Target, a DUF3846 domain-containing protein: MRGIKINPADRTITEVDVPNPNKSLQGLYDLIGCDLVQLVELDRGIILCCDEEGKLKPVTGAFTFFGNEELVIAGNAVILGGDASRFGKLHENIASFDMIVQWVAPEDVPEPKITLIPLAEERI

Starting nanobody: QVQLQESGGGLVQAGGSLRLSCAASGSVFFILFTDWDRQAPGKQRELVATITSEGIKEYADSVKGRFTISRDNAKNTVYLQMNSLKPEDTAVYYCNAAILTRGGRLRQYWGQGTQVTVSS

Modelled complex:
Amino acid sequence: MRGIKINPADRTITEVDVPNPNKSLQGLYDLIGCDLVQLVELDRGIILCCDEEGKLKPVTGAFTFFGNEELVIAGNAVILGGDASRFGKLHENIASFDMIVQWVAPEDVPEPKITLIPLAEERI
Amino acid sequence: QVQLQESGGGLVQAGGSLRLSCAASGSVFFILFTDWDRQAPGKQRELVATITSEGIKEYADSVKGRFTISRDNAKNTVYLQMNSLKPEDTAVYYCNAAILTRGGRLRQYWGQGTQVTVSS
């Protein structure tokens, strides 16, 4: 399944093939480096998958979108299409994400005071 | 907070049937998929059957035509109907599920297992 991987430690954004996440979470676990995935809907049909505990671990890199300080992601992330009930291929070009991702130094990551907006509480 | 509980294991004669249940409880918002695995003494854990949220079912070759996976969404329960049981089906059977909880949290959860023993 086509997705985008964001690696803030290396400051890279790459296309990745994610082993079908509708049949196993292992691909997401391996790409992100976690065992608890946080889902965030960036836009209709665009899902960010990140480490729910990323700010609770030693931070080696972080990023945000459009400089949004309310959504700072610590560690690796994967972007897929679909929704939280069914993942799908990401159709968007990698260049769209290059333009909106901003790297955040580890020392600038806010303390974990705010729970991410719960996607799962919406009707998906 | 989320727990999976297997039930329905036991001792059965070869050629007999058992129905296993995997019930999810706690803060379950959505179940993406559920697997049944088994582990016999001295062997590696193997996938037996899977069911996705869309109802797609897949089976290990060793159980095709004998085992049927199904689910009851109202009860958050997945079943494994095991027919024509053989002594080589003897194992601890584990369920696991990818469960979305409130707050957008997605994780796989595992049950403690249920013993199935098939006597010849």

The site combines a target strand (V37, Q38, L39), a helix carrying L25 and Y29, and nearby loops. The nanobody's CDR3 pairs with the strand through the backbones of G104 and L106, while its R105 and R107 form salt bridges with target E52 and D35. CDR1 lies against target N22 to L25, S85 and F87, and CDR2 glutamates meet target K23 and R86. Numbering is sequential along each chain.

All structures and effects on binding here are computed, not measured. Each candidate is built from and compared with the template, the best design so far.

The first candidate combines F30->M and F33->N in CDR1, and computed binding drops sharply. The template's F30 rests on target S85, and its F33 covers target N22 to L25. Losing these rings plausibly costs packing, but the candidate cannot be placed reliably, and neither swap is isolated.

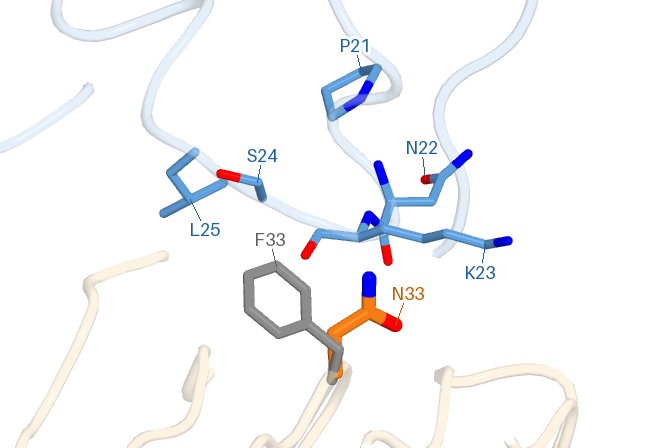
F33->N overlaid on the template's pose near target P21 to L25, with the old side chain gray, the new one orange and target residues blue. The close-ups each come from a single predicted structure, whose polar contacts are dashed; only those that persist from model to model count as bonds in the text.

With F30->H and I56->D, predicted binding is greatly improved. Histidine keeps the contact with target S85 and adds a hydrogen bond to its backbone, which a phenylalanine ring cannot offer. Binder L100 also gains target A84. Position 56 has no lasting contact before or after, so histidine is the likelier, though unproven, cause. Both swaps enter the template.

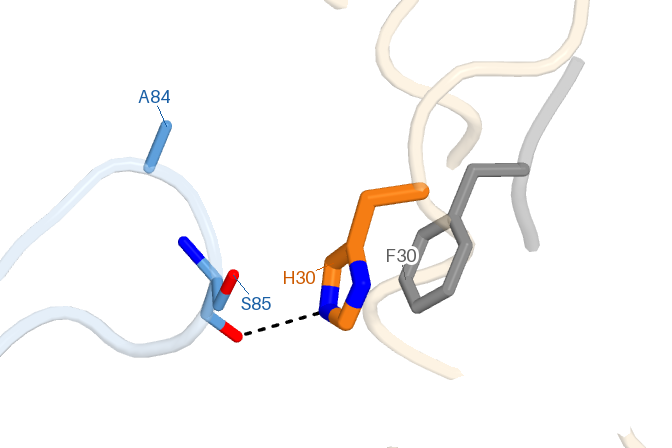
F30->H beside target A84 and S85.

G103->R with G104->S leaves predicted binding essentially unchanged. These CDR3 positions hydrogen-bond through their backbones, and their bonds to target Q38 and L39 survive the new side chains. Serine picks up contact with target L39 as binder L106 loses it. The template stays.

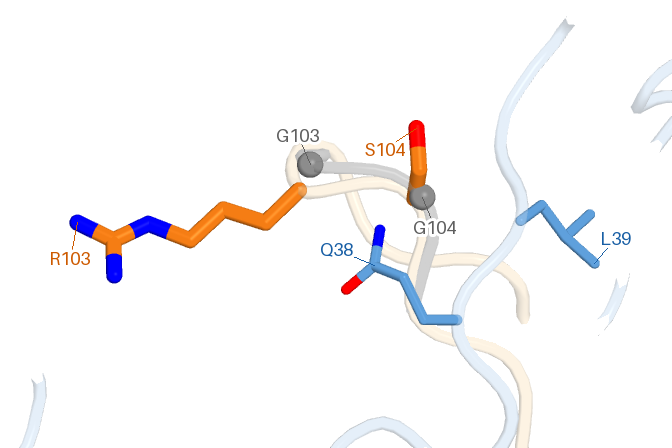
G104->S and G103->R by target Q38 and L39.

A candidate carrying L32->R, F33->Y and L106->M is far less likely to bind, by the model. Both original leucines touch target F87, a nonpolar neighbor that may suit arginine poorly. Without a dependable structure, that remains a guess.

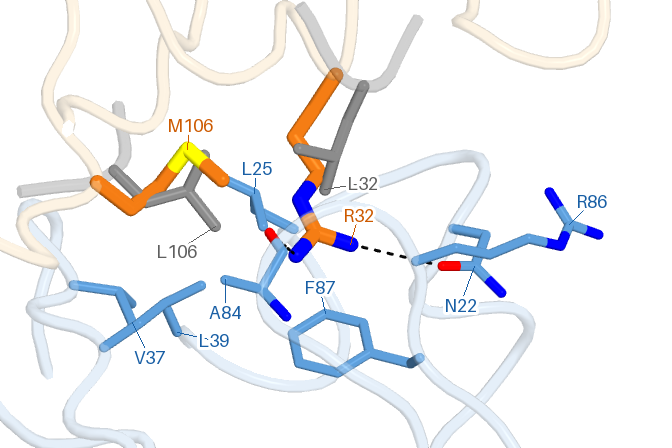
L32->R and L106->M near target L25, L39 and F87.

L106->A alone sends computed binding steeply down. Leucine sits among target L25, L39 and F87. The model finds no convincing arrangement for the candidate, but alanine is presumably too short to fill this hydrophobic patch.

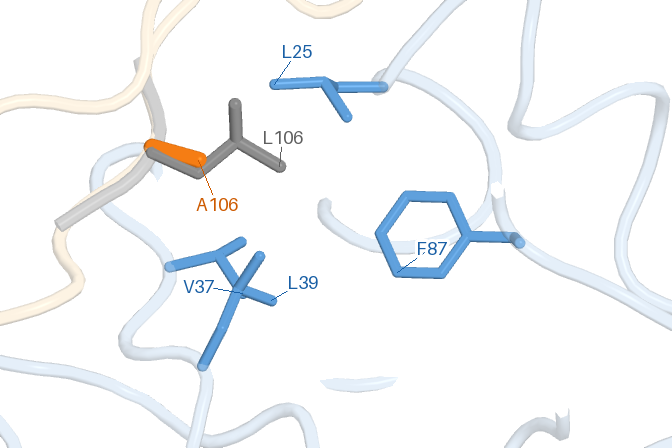
L106->A facing target L25, V37, L39 and F87.

After L106->S, predicted binding is also heavily reduced, and the pose is uncertain. Serine is small and polar, so it probably leaves the same gap while putting a hydroxyl in greasy surroundings.

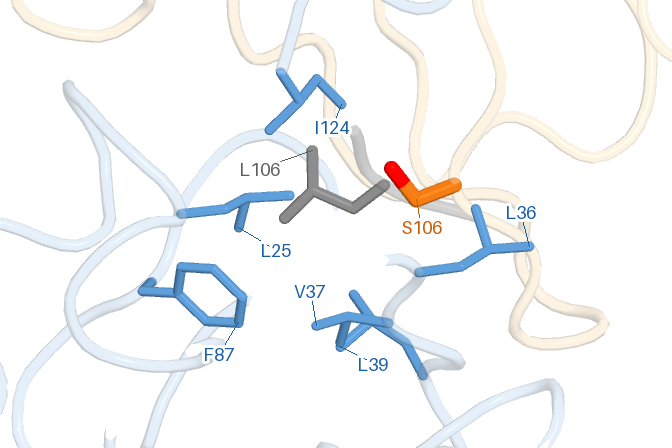
L106->S among target L25, V37, L39 and F87.

Next come F33->P, L100->I and R107->S, and computed binding falls a long way. The original residues touch target N22 to L25, L39 and A84, and D35 and L36, respectively. No trustworthy complex emerges, though losing both a broad ring and a salt bridge could explain the fall.

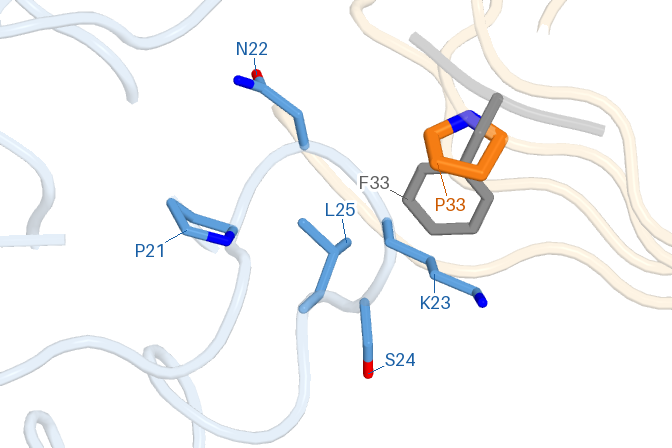
F33->P next to target P21 to L25.

Pairing L100->M with L106->Y greatly reduces predicted binding. Tyrosine hydrogen-bonds to the backbone of target A84 but gives up target L25, and methionine loses target L39. Binder R107 also loses its bonds to target D35, and binder G104 its bond to target Q38. The bulkier ring may shift CDR3, making the new hydrogen bond a poor trade.

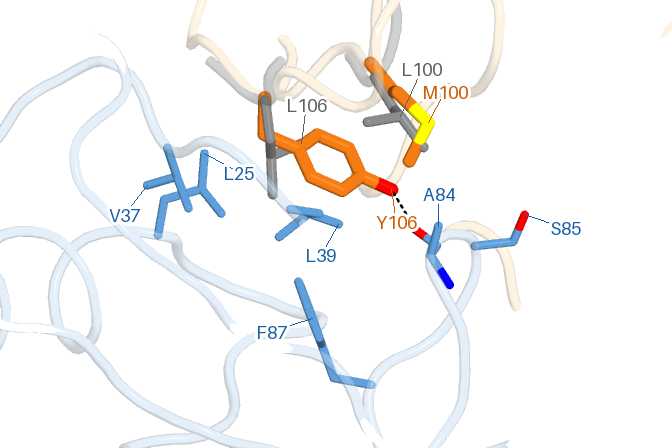
L106->Y and L100->M around target L25, L39, A84 and F87.

The single swap Q108->K makes the nanobody much less likely to bind, by the model. The template's glutamine bonds to target Y29 through its backbone, which lysine could also do. That contact does not explain the loss, and the candidate has no reliable pose to inspect.

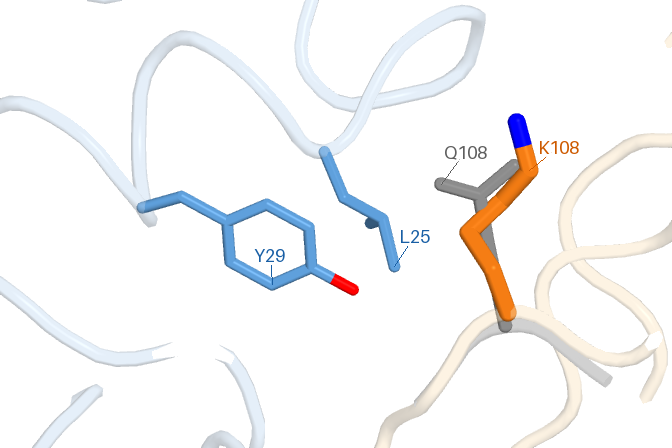
Q108->K near target L25 and Y29.

With G104->M, computed binding goes up. Methionine preserves the backbone hydrogen bonds to target Q38 and L39, and lays a flexible, nonpolar side chain against target L39 and A84. This added packing apparently outweighs binder L106 losing touch with target L39. M104 joins the template.

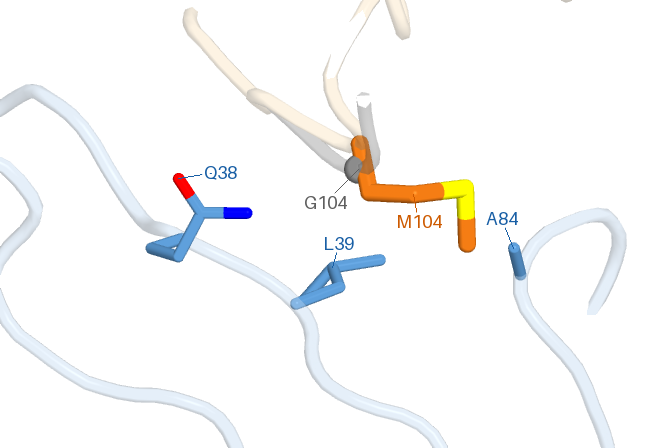
G104->M beside target Q38, L39 and A84.

Together, L32->F, L106->A and Q108->E reduce predicted binding. Phenylalanine extends beyond target F87 to A84 and S85, and glutamate touches target L25 and hydrogen-bonds to its backbone. Alanine, however, surrenders target L25 and F87, and binder F33 also slips off target L25. Given its earlier effect alone, L106->A is the likely liability.

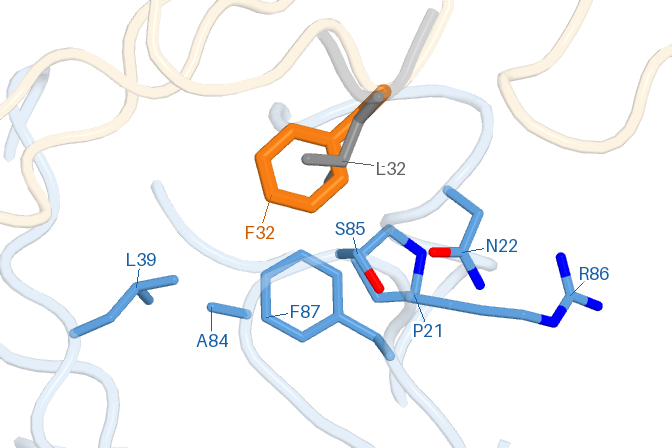
L32->F near target A84, S85 and F87.

Computed binding for F33->W, R105->I and R107->N is far below the template's. Tryptophan reaches the same target residues as phenylalanine. The replacements for the arginines still touch the target, but the salt bridges to its E52 and D35 vanish. Lost charge pairing is a plausible cause, alongside contacts lost by binder H30, M104 and Q108.

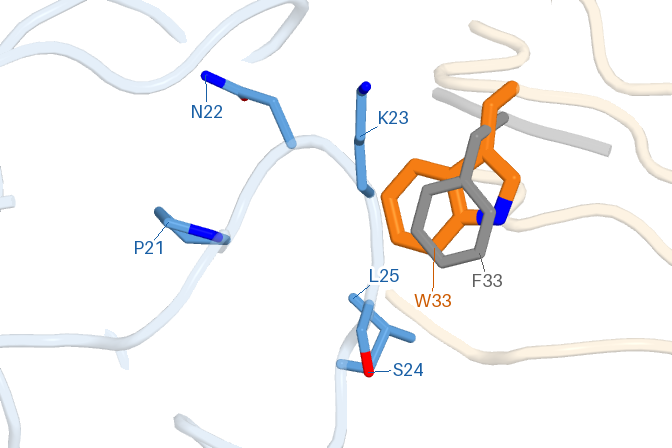
F33->W against target P21 to L25.

Swapping A98->S, G103->N and R105->N lowers predicted binding substantially. Serine still meets target L25, and position 103 keeps its backbone bond to target Q38. Binder N105 touches target L36 and E52 but cannot form a salt bridge, and binder M104 loses target A84. The missing charge may matter, as may a polar serine against the target's leucine.

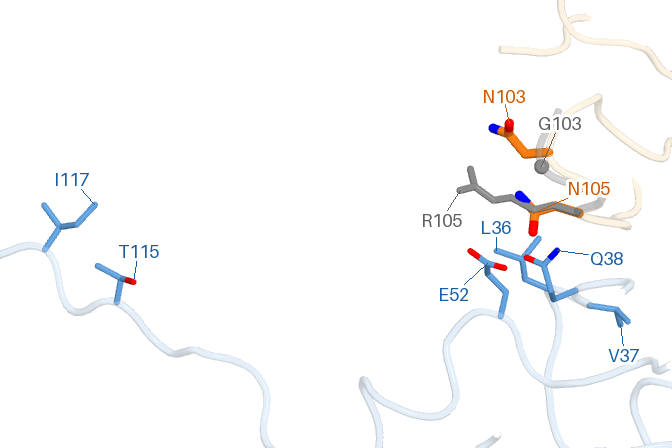
R105->N and G103->N near target L36, Q38 and E52.

The combination F33->D, M104->Y and L106->Y is much less likely to bind, by the model. No credible pose results. Aspartate replaces the ring covering target N22 to L25, and the tyrosines may crowd the area around target L39, but these effects cannot be separated.

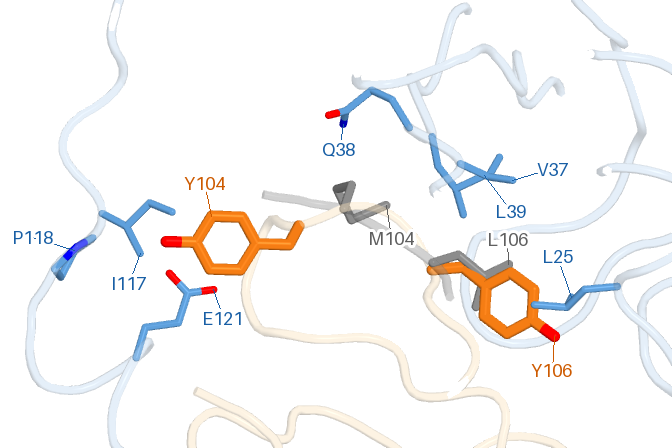
L106->Y and M104->Y overlaid on the template's pose, near target L25, V37, Q38 and L39.

With S53->D, R102->S and R107->L, computed binding goes down sharply. Position 53 only grazes target S85 either way, and position 102 has no consistent partner. Leucine retains target L36 but forfeits arginine's salt bridge and hydrogen bond to target D35, the most visible explanation.

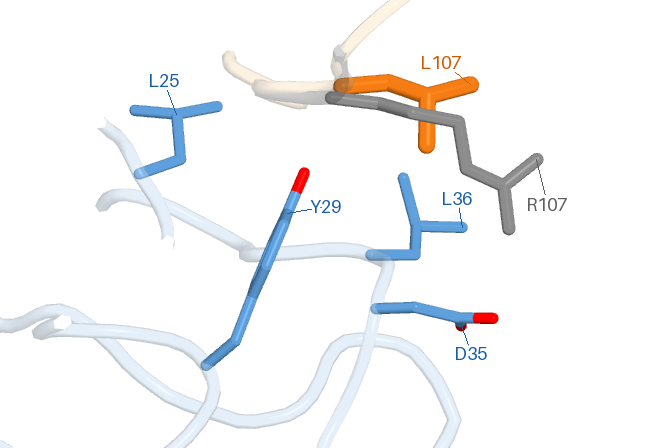
R107->L by target D35 and L36.

R102->Y, M104->W and L106->F leave predicted binding severely reduced. In the template, M104 and L106 between them cover target L25, L39, A84 and F87. Large, rigid rings may not fit there, although the candidate's placement is too uncertain to tell.

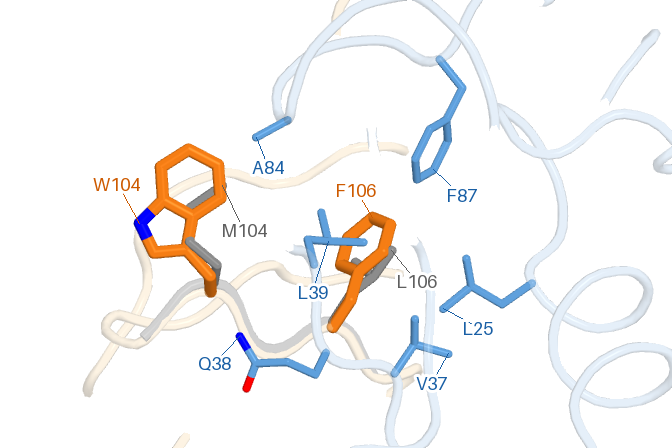
M104->W and L106->F amid target L25, L39, A84 and F87.

When L32->F, K57->I and Q108->E are combined, predicted binding is improved. Where leucine touches only target F87, phenylalanine spans target A84 to F87. Glutamate keeps the bond to target Y29 and adds packing and a hydrogen bond at target L25, while position 57 makes no stable contact in either form. Binder S53 gains a bond to the backbone of target S85, and binder L106 regains target L39. The contacts suggest that F32 and E108 help when L106 is kept, though neither is tested alone. All three swaps are carried forward.

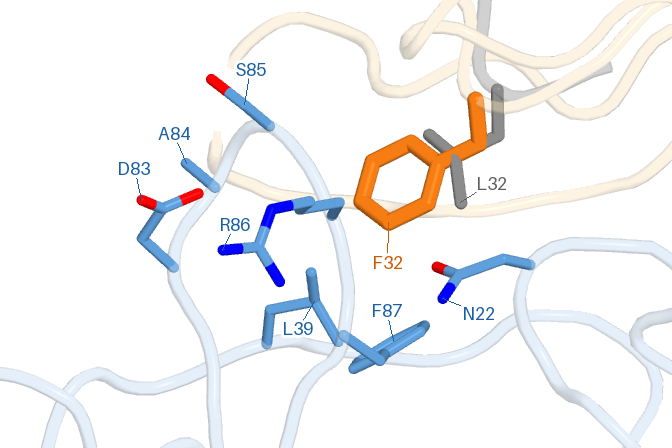
L32->F alongside target A84, S85, R86 and F87.

The best design overall carries F30->H, L32->F, I56->D, K57->I, G104->M and Q108->E. Its computed binding is far above that of the start, and its interface is modelled with confidence.

Final nanobody: QVQLQESGGGLVQAGGSLRLSCAASGSVFHIFFTDWDRQAPGKQRELVATITSEGDIEYADSVKGRFTISRDNAKNTVYLQMNSLKPEDTAVYYCNAAILTRGMRLREYWGQGTQVTVSS

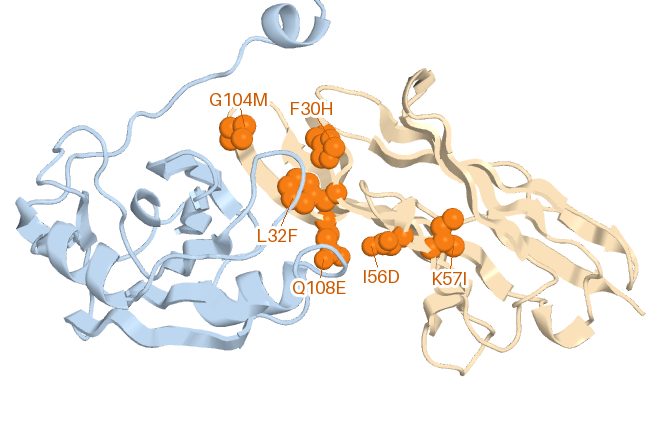
The final complex, with the target pale blue, the nanobody pale orange and side chains that differ from the start as orange spheres.

The predictions favor a CDR3 that pairs its backbone with target V37 to L39 and covers the adjacent hydrophobic patch with medium-sized, nonpolar side chains: leucine at binder position 106 and methionine at 104. They also favor keeping arginines at 105 and 107, facing target E52 and D35, although only the D35 salt bridge persists in the final model.

Elsewhere, the evidence comes mostly from combined swaps. It points to phenylalanines at binder positions 32 and 33 to cover the target's loops, and to H30 and E108 to hydrogen-bond with the backbone at target S85 and L25. By the model, a binder should avoid small residues at 106 and lysine at 108, and probably also aromatic rings at 106, loss of the ring at 33, and neutral replacements for R105 and R107.